Biochemist: What surface does this nanobody cover on its target, orotidine 5'-phosphate decarboxylase from Nitrosococcus oceani?

The target sequence is: MEKSRIIIALDYPNEEQALSLVRQLDPAQCRLKVGKELFTRAGPSLVKRLAAQGFPIFLDLKFHDIPHTVARACLAAADLGVWMLNIHALGGLSMMKAAQEALANHPSHPQLIAVTVLTSMDQAALSQIGLAGTPEDNVLQLALLTQEAGLDGIVCSGQEAPALRQTLGKEFLLVTPGIRPAGAAPKDQQRVLTPREALAKGANYLVIGRPITAAPDPMMALRAIEAEISNV

The starting nanobody is: EVQLVESGGGLVQPGGSLTLSCAASGFTIIDYRMAWYRQAPGKKRELVAGIKNATNKNYMDSVKGRFTISRDNAKNSVYLQMNSLRAEDTAVYYCAAEGGYLGDEDYWGQGTLVTVSS

Folding the sequences together gives this model.
């Protein structure tokens, strides 16, 4: 009855490969993420096509520019019929507010979320750009700023989710990438969360890529994940 | 089956207060902008208040400062606190869930009557 909490990452270099996967998917049972590489190569027409097929689309372009430019980019994304889009919290309160205010009266009412600290940035990297404190401190500070701006949520890791849930309250959306289902190959992997673990820690939506997209039967892989999370 | 069910309407004197509630079933409101609309006899339906989240709310001018919209995603419910009610607030009040993207339809309740009269 409820739409899935699983966002399938379409990490493909071109439209043809993305559509080959999408033809195997049921829009009533999943959501799709279109990122920078696929969007750059396939453009807005792919997004419109997927939305017209009934897929809720997360357009993951992480807009970051002066406030007026981001506001206009967000409106352009909303015109494509996307369900969710994101911007960088590092753009600051004024930029995030401009985006939120631009979308306030858009008839599609997409979810607007922010990216805080990119996972590639450790404390040394943050110091190089003048940010004090740990990555954890900066994530929390940027998340609070995002909430103040009136955005709907943030992207965060599963490990960050418990502290963020405690601070931001139960209604703020947490979208969590980097999730692997139970029973995935265990070799040499960093400790990543299962779908069940991530939801238990406070995530609302899970972004999952290759465990679904590289499976012999993507819908079967998706249904197995749905079974894993059915009581969370 | 998707439903929005309003409650809390009734007869109230000018200057009084009412709290309207809207309970959703068959879907979760987390994905939606939630809104209250109203329609007085012979008039067009008009947006009263909308809410995306606790810090993203909007109100029609005539109710600002008097009405407060809130949502509770865990209870799958939306509320409208109406204070300092006036005769012109008399209307049927409708709860709506507005998604807006392709594949989703807006959902509407059947409405609850608010009458402000001495």
């Amino acid at each position: 009855m409820e739409k899935s909490r699983i966002i399938i990452a379409l990490d493909y270099p071109n439209e043809e490969q993305a559509l080959s996967l999408v033809r195997q998917l049921d829009p009533a049972q999943c959501r799709l993420k279109v990122g920078k590489e696929l969007f750059t190569r396939a453009g807005p027409s792919l997004v419109k096509r997927l939305a017209a097929q009934g897929f809720p689309i997360f357009l993951d372009l992480k807009f970051h520019d002066i406030p007026h430019t981001v506001a206009r980019a967000c409106l352009a994304a909303a015109d494509l019929g996307v369900w969710m889009l994101n911007i960088h919290a590092l753009g600051g309160l004024s930029m995030m507010k401009a985006a939120q205010e631009a979308l306030a009266n858009h008839p599609s009412h997409p979810q607007l979320i922010a990216v805080t600290v990119l996972t590639s940035m450790d404390q040394a990297a943050l110091s190089q750009i003048g940010l004090a404190g740990t990555p954890e401190d900066n994530v929390l500070q940027l998340a609070l700023l995002t909430q103040e701006a009136g955005l709907d949520g943030i992207v965060c890791s599963g490990q960050e989710a418990p502290a963020l849930r405690q601070t931001l309250g139960k209604e703020f959306l947490l979208v969590t990438p980097g999730i692997r289902p139970a029973g995935a190959a265990p070799k040499d992997q960093q400790r990543v969360l299962t779908p069940r673990e991530a939801l238990a820690k406070g995530a609302n939506y899970l972004v999952i890529g290759r465990p679904i997209t590289a499976a012999p039967d993507p819908m079967m892989a998706l249904r197995a994940i749905e079974a894993e999370i059915s009581n969370v | 089956e998707v439903q929005l069910v309003e409650s809390g309407g009734g007869l109230v004197q000018p200057g009084g207060s009412l709290t309207l509630s809207c309970a959703a079933s068959g879907f979760t409101i987390i994905d939606y902008r939630m809104a209250w609309y109203r329609q007085a006899p012979g008039k067009k339906r008009e947006l009263v208040a909308g809410i995306k989240n606790a810090t993203n709310k909007n109100y029609m001018d005539s109710v600002k400062g008097r009405f407060t919209i809130s949502r509770d995603n865990a209870k799958n419910s939306v509320y409208l606190q109406m204070n300092s009610l006036r005769a012109e607030d008399t209307a049927v009040y409708y709860c709506a869930a507005e998604g807006g993207y392709l594949g989703d339809e807006d959902y509407w309740g059947q409405g609850t009557l608010v009458t402000v009269s001495s």

Structural biologist: It covers a patch of loops, strands and helices, where charged and hydrophobic side chains lie beside exposed backbone. Every structure and outcome here comes from computation, not measurement. Numbering runs sequentially along each chain rather than following an antibody scheme.

Biochemist: What does the first step, N53V in CDR2, do?

Structural biologist: It is predicted to be deleterious. The binder's Asn53 hydrogen-bonds to target Asp152 and the backbone of Gly150 and Leu151. Valine's side chain cannot do that, which may be why the variant has no reliable placement.

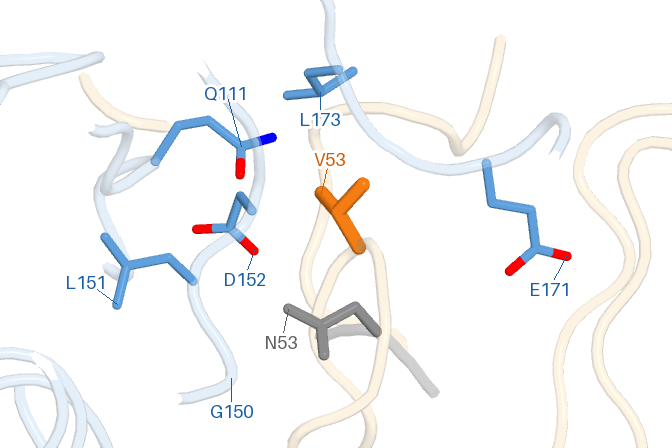
N53V is overlaid on the earlier pose, with the old side chain gray, the new one orange, and target residues including Gly150, Leu151 and Asp152 blue. Dashes in these pictures mark polar contacts in a single prediction; the description keeps to bonds found in a majority of the models.

Biochemist: And G100R, in CDR3?

Structural biologist: The calculation strongly favors it, making it the incumbent. Glycine only grazes target Pro107 and Ser108. Now the binder's Arg100 and Gly99 both form backbone hydrogen bonds with target His109, and its Tyr101 meets target Gly81. Replacing a flexible glycine may steady the loop enough to outweigh the like charge of target Arg31 nearby.

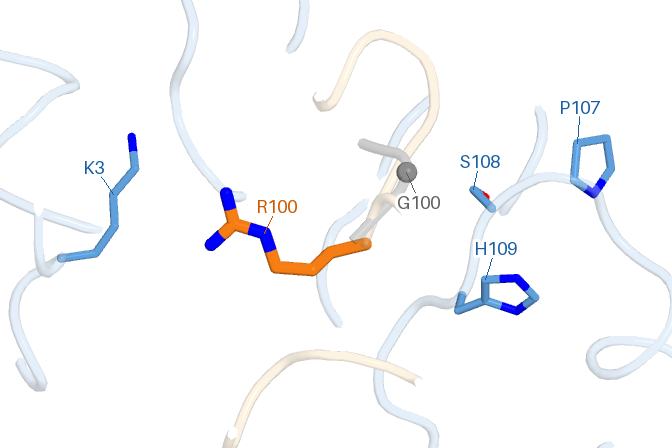
G100R is shown with target Pro107, Ser108 and His109.

Biochemist: What about D31E in CDR1 with N53L?

Structural biologist: The pair is predicted to be neutral, so the incumbent stays. The binder's Glu31 keeps the salt bridge to target Arg31, adding a hydrogen bond to Trp83 and packing against Tyr205. Its Leu53 trades hydrogen bonds for packing against target Asp152, Glu171 and Phe172. A gain and a loss may be cancelling.

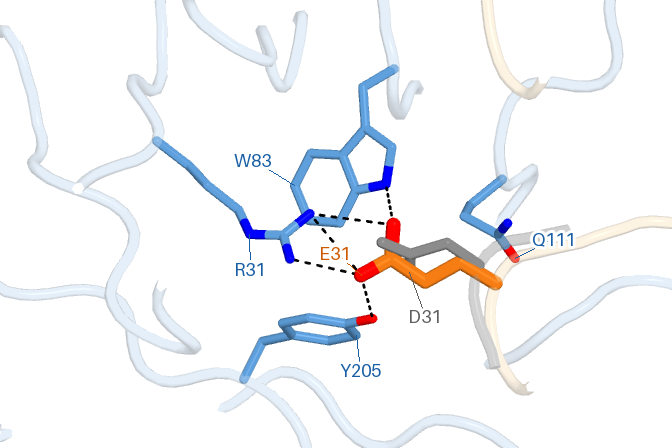
D31E is shown with target Arg31, Trp83, Gln111 and Tyr205.

Biochemist: How does N56G fare in CDR2?

Structural biologist: It is strongly disfavored. The binder's Asn56 lies against target Gln100 and Gly150 and hydrogen-bonds to both, whereas glycine holds no lasting contact. Binder Lys52, Thr55 and Gly99 lose contacts too, suggesting that the asparagine supports the wider interface.

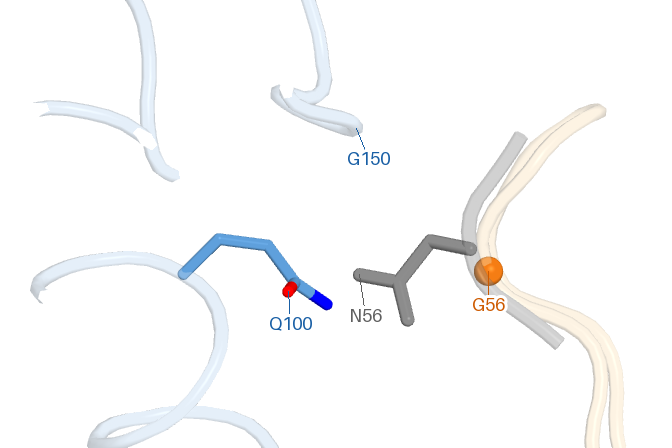
N56G is shown with target Gln100 and Gly150.

Biochemist: And L102Y, in CDR3?

Structural biologist: The calculation disfavors it. The binder's Leu102 nestles against target Asp79, His106 and Ser108, while tyrosine only brushes Gly81. The larger, rigid ring probably fits this spot poorly.

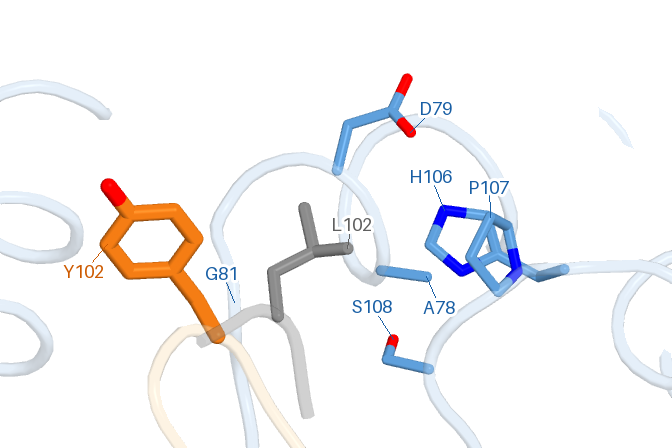
L102Y appears with target Asp79, Gly81, His106 and Ser108.

Biochemist: What does N53L do alone?

Structural biologist: It is predicted to be highly deleterious. Leucine cannot supply asparagine's hydrogen bonds, and no convincing binding mode emerges. Since the same edit is tolerated alongside D31E, the binder's glutamate appears to compensate for it.

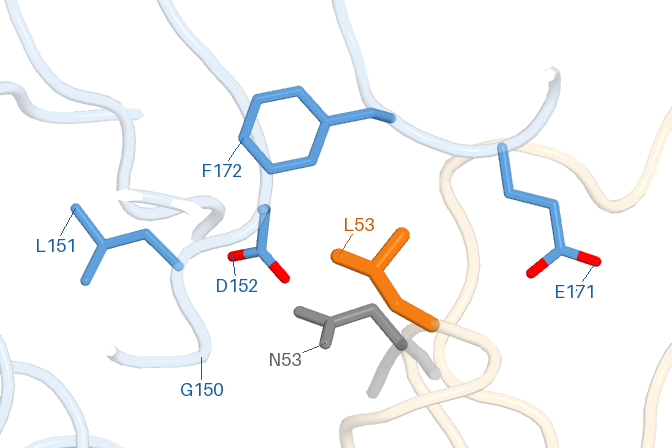
N53L appears with target Gly150, Leu151, Asp152 and Glu171.

Biochemist: How about D31K with L102T?

Structural biologist: This step is heavily disfavored, and the complex becomes uncertain. Lysine would face target Arg31 with a like charge, while threonine offers less hydrophobic surface than leucine. Either could be responsible.

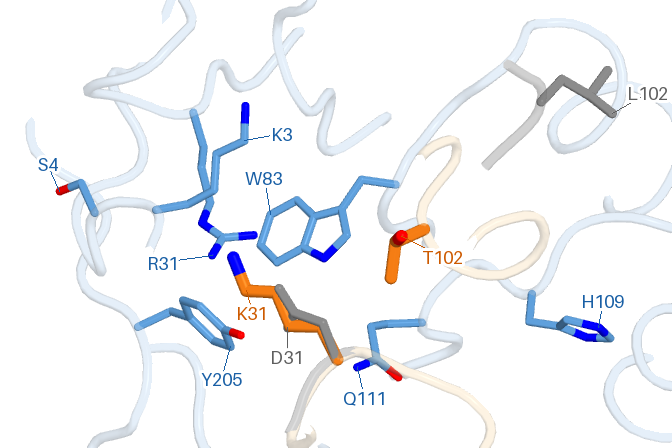
The L102T and D31K variant is overlaid on the earlier pose, with target Arg31, Trp83, His109 and Tyr205.

Biochemist: And D31K with its neighbor Y32K?

Structural biologist: Together they are predicted to be highly deleterious, with no dependable pose. The binder's Tyr32 only skims target Gln111, but its Asp31 supplies a salt bridge. Two lysines near target Arg31 plausibly turn attraction into repulsion, though their effects cannot be separated.

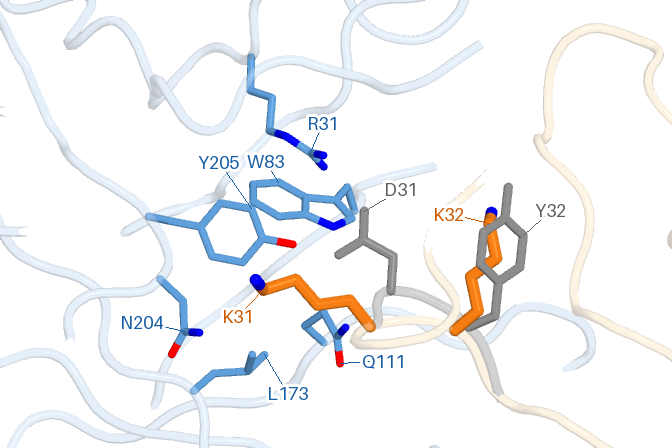
D31K and Y32K are overlaid on the earlier pose, with target Arg31, Trp83, Gln111 and Tyr205.

Biochemist: What happens with L102P?

Structural biologist: The calculation strongly disfavors it and cannot place the binder reliably. Proline lacks leucine's reach toward target Asp79 and His106, and its constrained backbone may also distort CDR3.

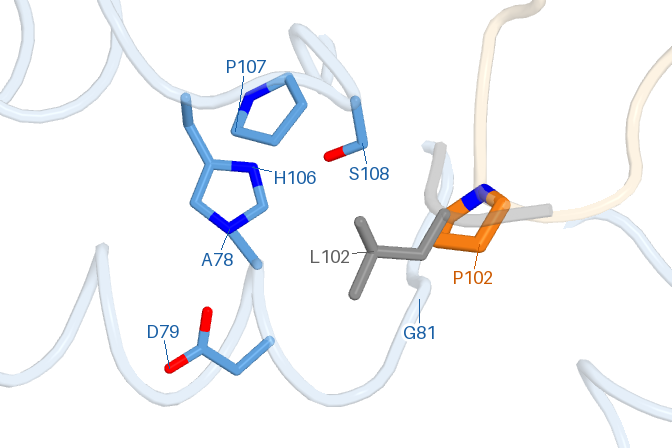
L102P is shown with target Asp79, His106 and Ser108.

Biochemist: What about T55R in CDR2 with G99S in CDR3?

Structural biologist: This pair is predicted to be beneficial and joins G100R in the incumbent. The binder's Arg55 loses threonine's hydrogen bond to the target's Gln147 backbone, only grazing that area, while its Ser99 keeps the backbone bond to target His109. Elsewhere, binder Thr28 gains a hydrogen bond to target Glu2, and binder Asn56 loses one to target Gly150. These contacts do not readily explain the improvement.

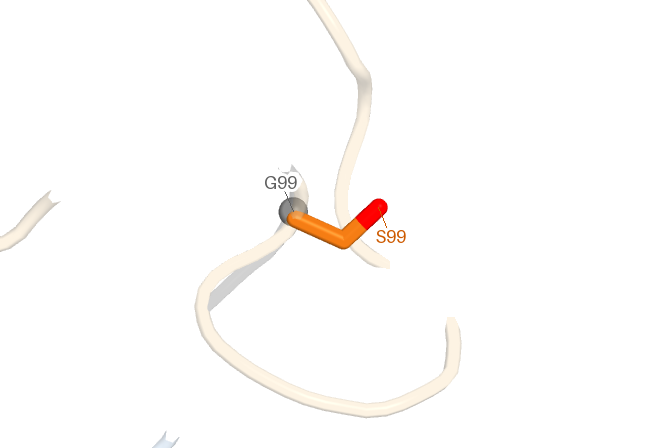
G99S is shown with no target residue close enough to draw.

Biochemist: And R55G with S99G?

Structural biologist: They are strongly disfavored, leaving no trustworthy pose. This variant differs from the previous incumbent only in having glycine instead of threonine at binder position 55. That points to Gly55, perhaps because it makes CDR2 too flexible.

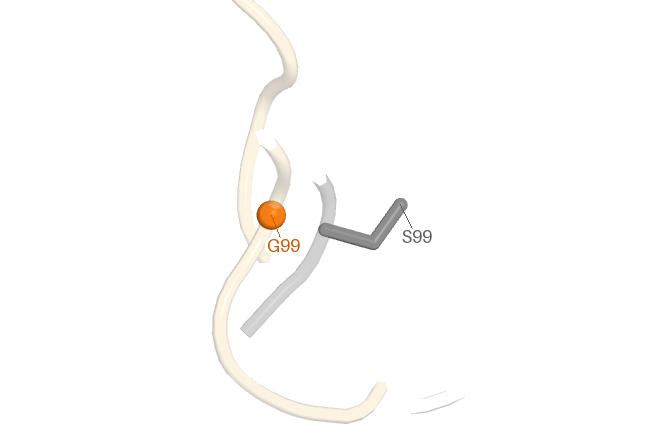
S99G is shown without any target residue in drawing range.

Biochemist: How does D31E do with R55H?

Structural biologist: The calculation favors the pair, and both enter the incumbent. The binder's Glu31 retains aspartate's bonds to target Arg31, Trp83 and Tyr205, adding packing against both rings and a backbone hydrogen bond to Gln111. Its His55 rests against target Gln147 and Glu148 and bonds to the Gln147 backbone. Binder Asn53, Asn56 and Arg100 each lose a hydrogen bond, although Asn56 regains the one to target Gly150. Glutamate's reach and histidine's compact ring may both help.

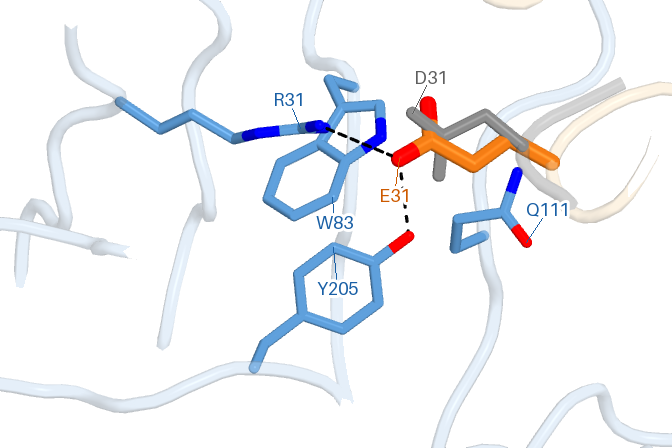
D31E appears among target Arg31, Trp83, Gln111 and Tyr205.

Biochemist: What about G26Y in CDR1 with N56H?

Structural biologist: That step is predicted to be deleterious. Binder position 26 makes no persistent contact either way. The binder's His56 engages target Gln100 but lacks asparagine's contacts with Gly150. That is a plausible cost, although an indirect effect of G26Y remains possible.

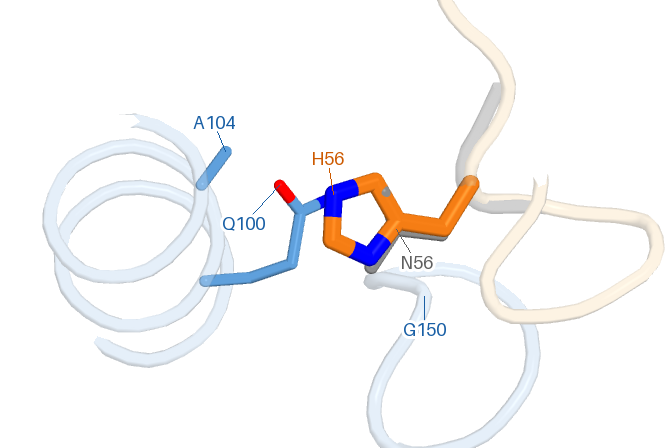
N56H is shown with target Gln100, Ala104 and Gly150.

Biochemist: And H55G with Y101L in CDR3?

Structural biologist: The combination is heavily disfavored, and its placement is unclear. It removes two binder rings, His55 from beside target Gln147 and Glu148, and Tyr101 from against target Trp83. Glycine at 55 is already suspect, so this says little about leucine at 101.

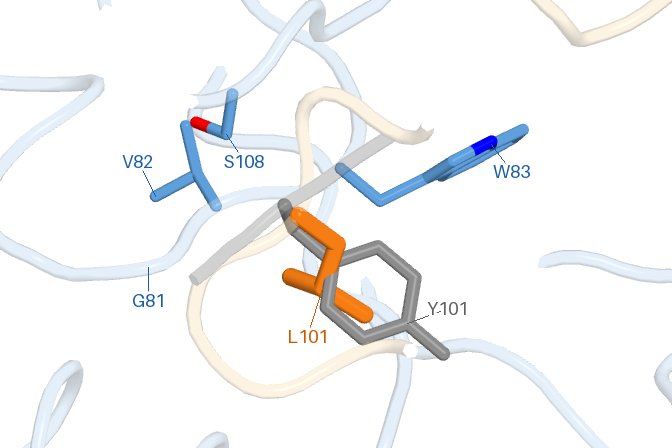
Y101L is overlaid on the earlier pose, with target Gly81, Val82, Trp83 and Ser108.

Biochemist: What do E31F and R33K do in CDR1?

Structural biologist: They are predicted to be highly deleterious, with no well-defined complex. Phenylalanine cannot form the salt bridge to target Arg31, and lysine lacks the flat guanidinium group that may help binder Arg33 lie against target His109. Neither effect is isolated.

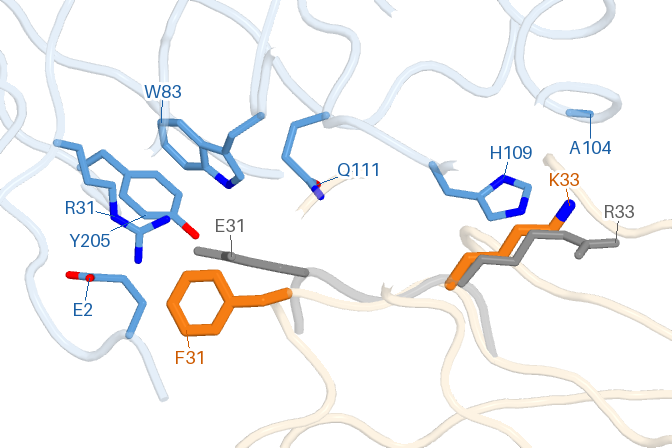
E31F and R33K are overlaid on the earlier pose, with target Arg31, Trp83, His109 and Tyr205.

Biochemist: And H55G with L102P?

Structural biologist: The calculation strongly disfavors them and settles on no clear pose. Both replace binder side chains that pack against the target, and both change backbone flexibility. The outcome agrees with the earlier variants carrying Gly55 or Pro102.

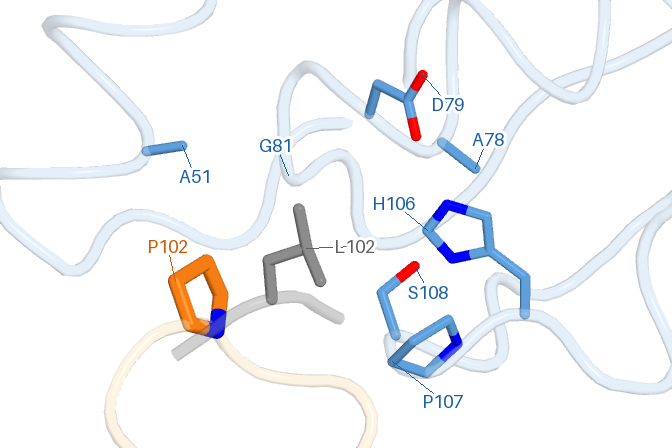
L102P appears with target Asp79, Gly81 and His106.

Biochemist: Which design comes out best overall?

Structural biologist: The incumbent carrying D31E, T55H, G99S and G100R, which is strongly favored over the start and has a confidently predicted interface.

Its sequence is: EVQLVESGGGLVQPGGSLTLSCAASGFTIIEYRMAWYRQAPGKKRELVAGIKNAHNKNYMDSVKGRFTISRDNAKNSVYLQMNSLRAEDTAVYYCAAESRYLGDEDYWGQGTLVTVSS

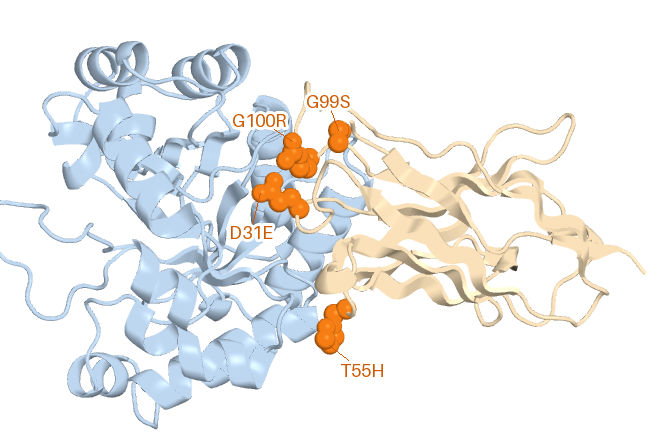
The whole final complex shows the target pale blue, the binder pale orange, and side chains that differ from the start as orange spheres.

Biochemist: So what does this target want from a binder?

Structural biologist: In CDR1, the predictions favor an acid at position 31, probably best as glutamate, to pair with target Arg31 and reach Trp83 and Tyr205.

In CDR2, they favor polar side chains that bond to exposed target backbone: asparagine at 53 and 56, with histidine fitting well at 55. The binder's Lys52 forms a salt bridge with target Asp152, though no edit tests it.

In CDR3, they favor arginine over glycine at 100, and leucine at 102 against target Asp79 and His106. The backbone at binder position 99 bonds to target His109, and the ring at 101 meets target Trp83.

On the binder, they argue against glycine at 55 or 56, a lone swap to valine or leucine at 53, and tyrosine or proline at 102. Lysine or phenylalanine at 31 also looks unfavorable, although that evidence comes only from paired edits.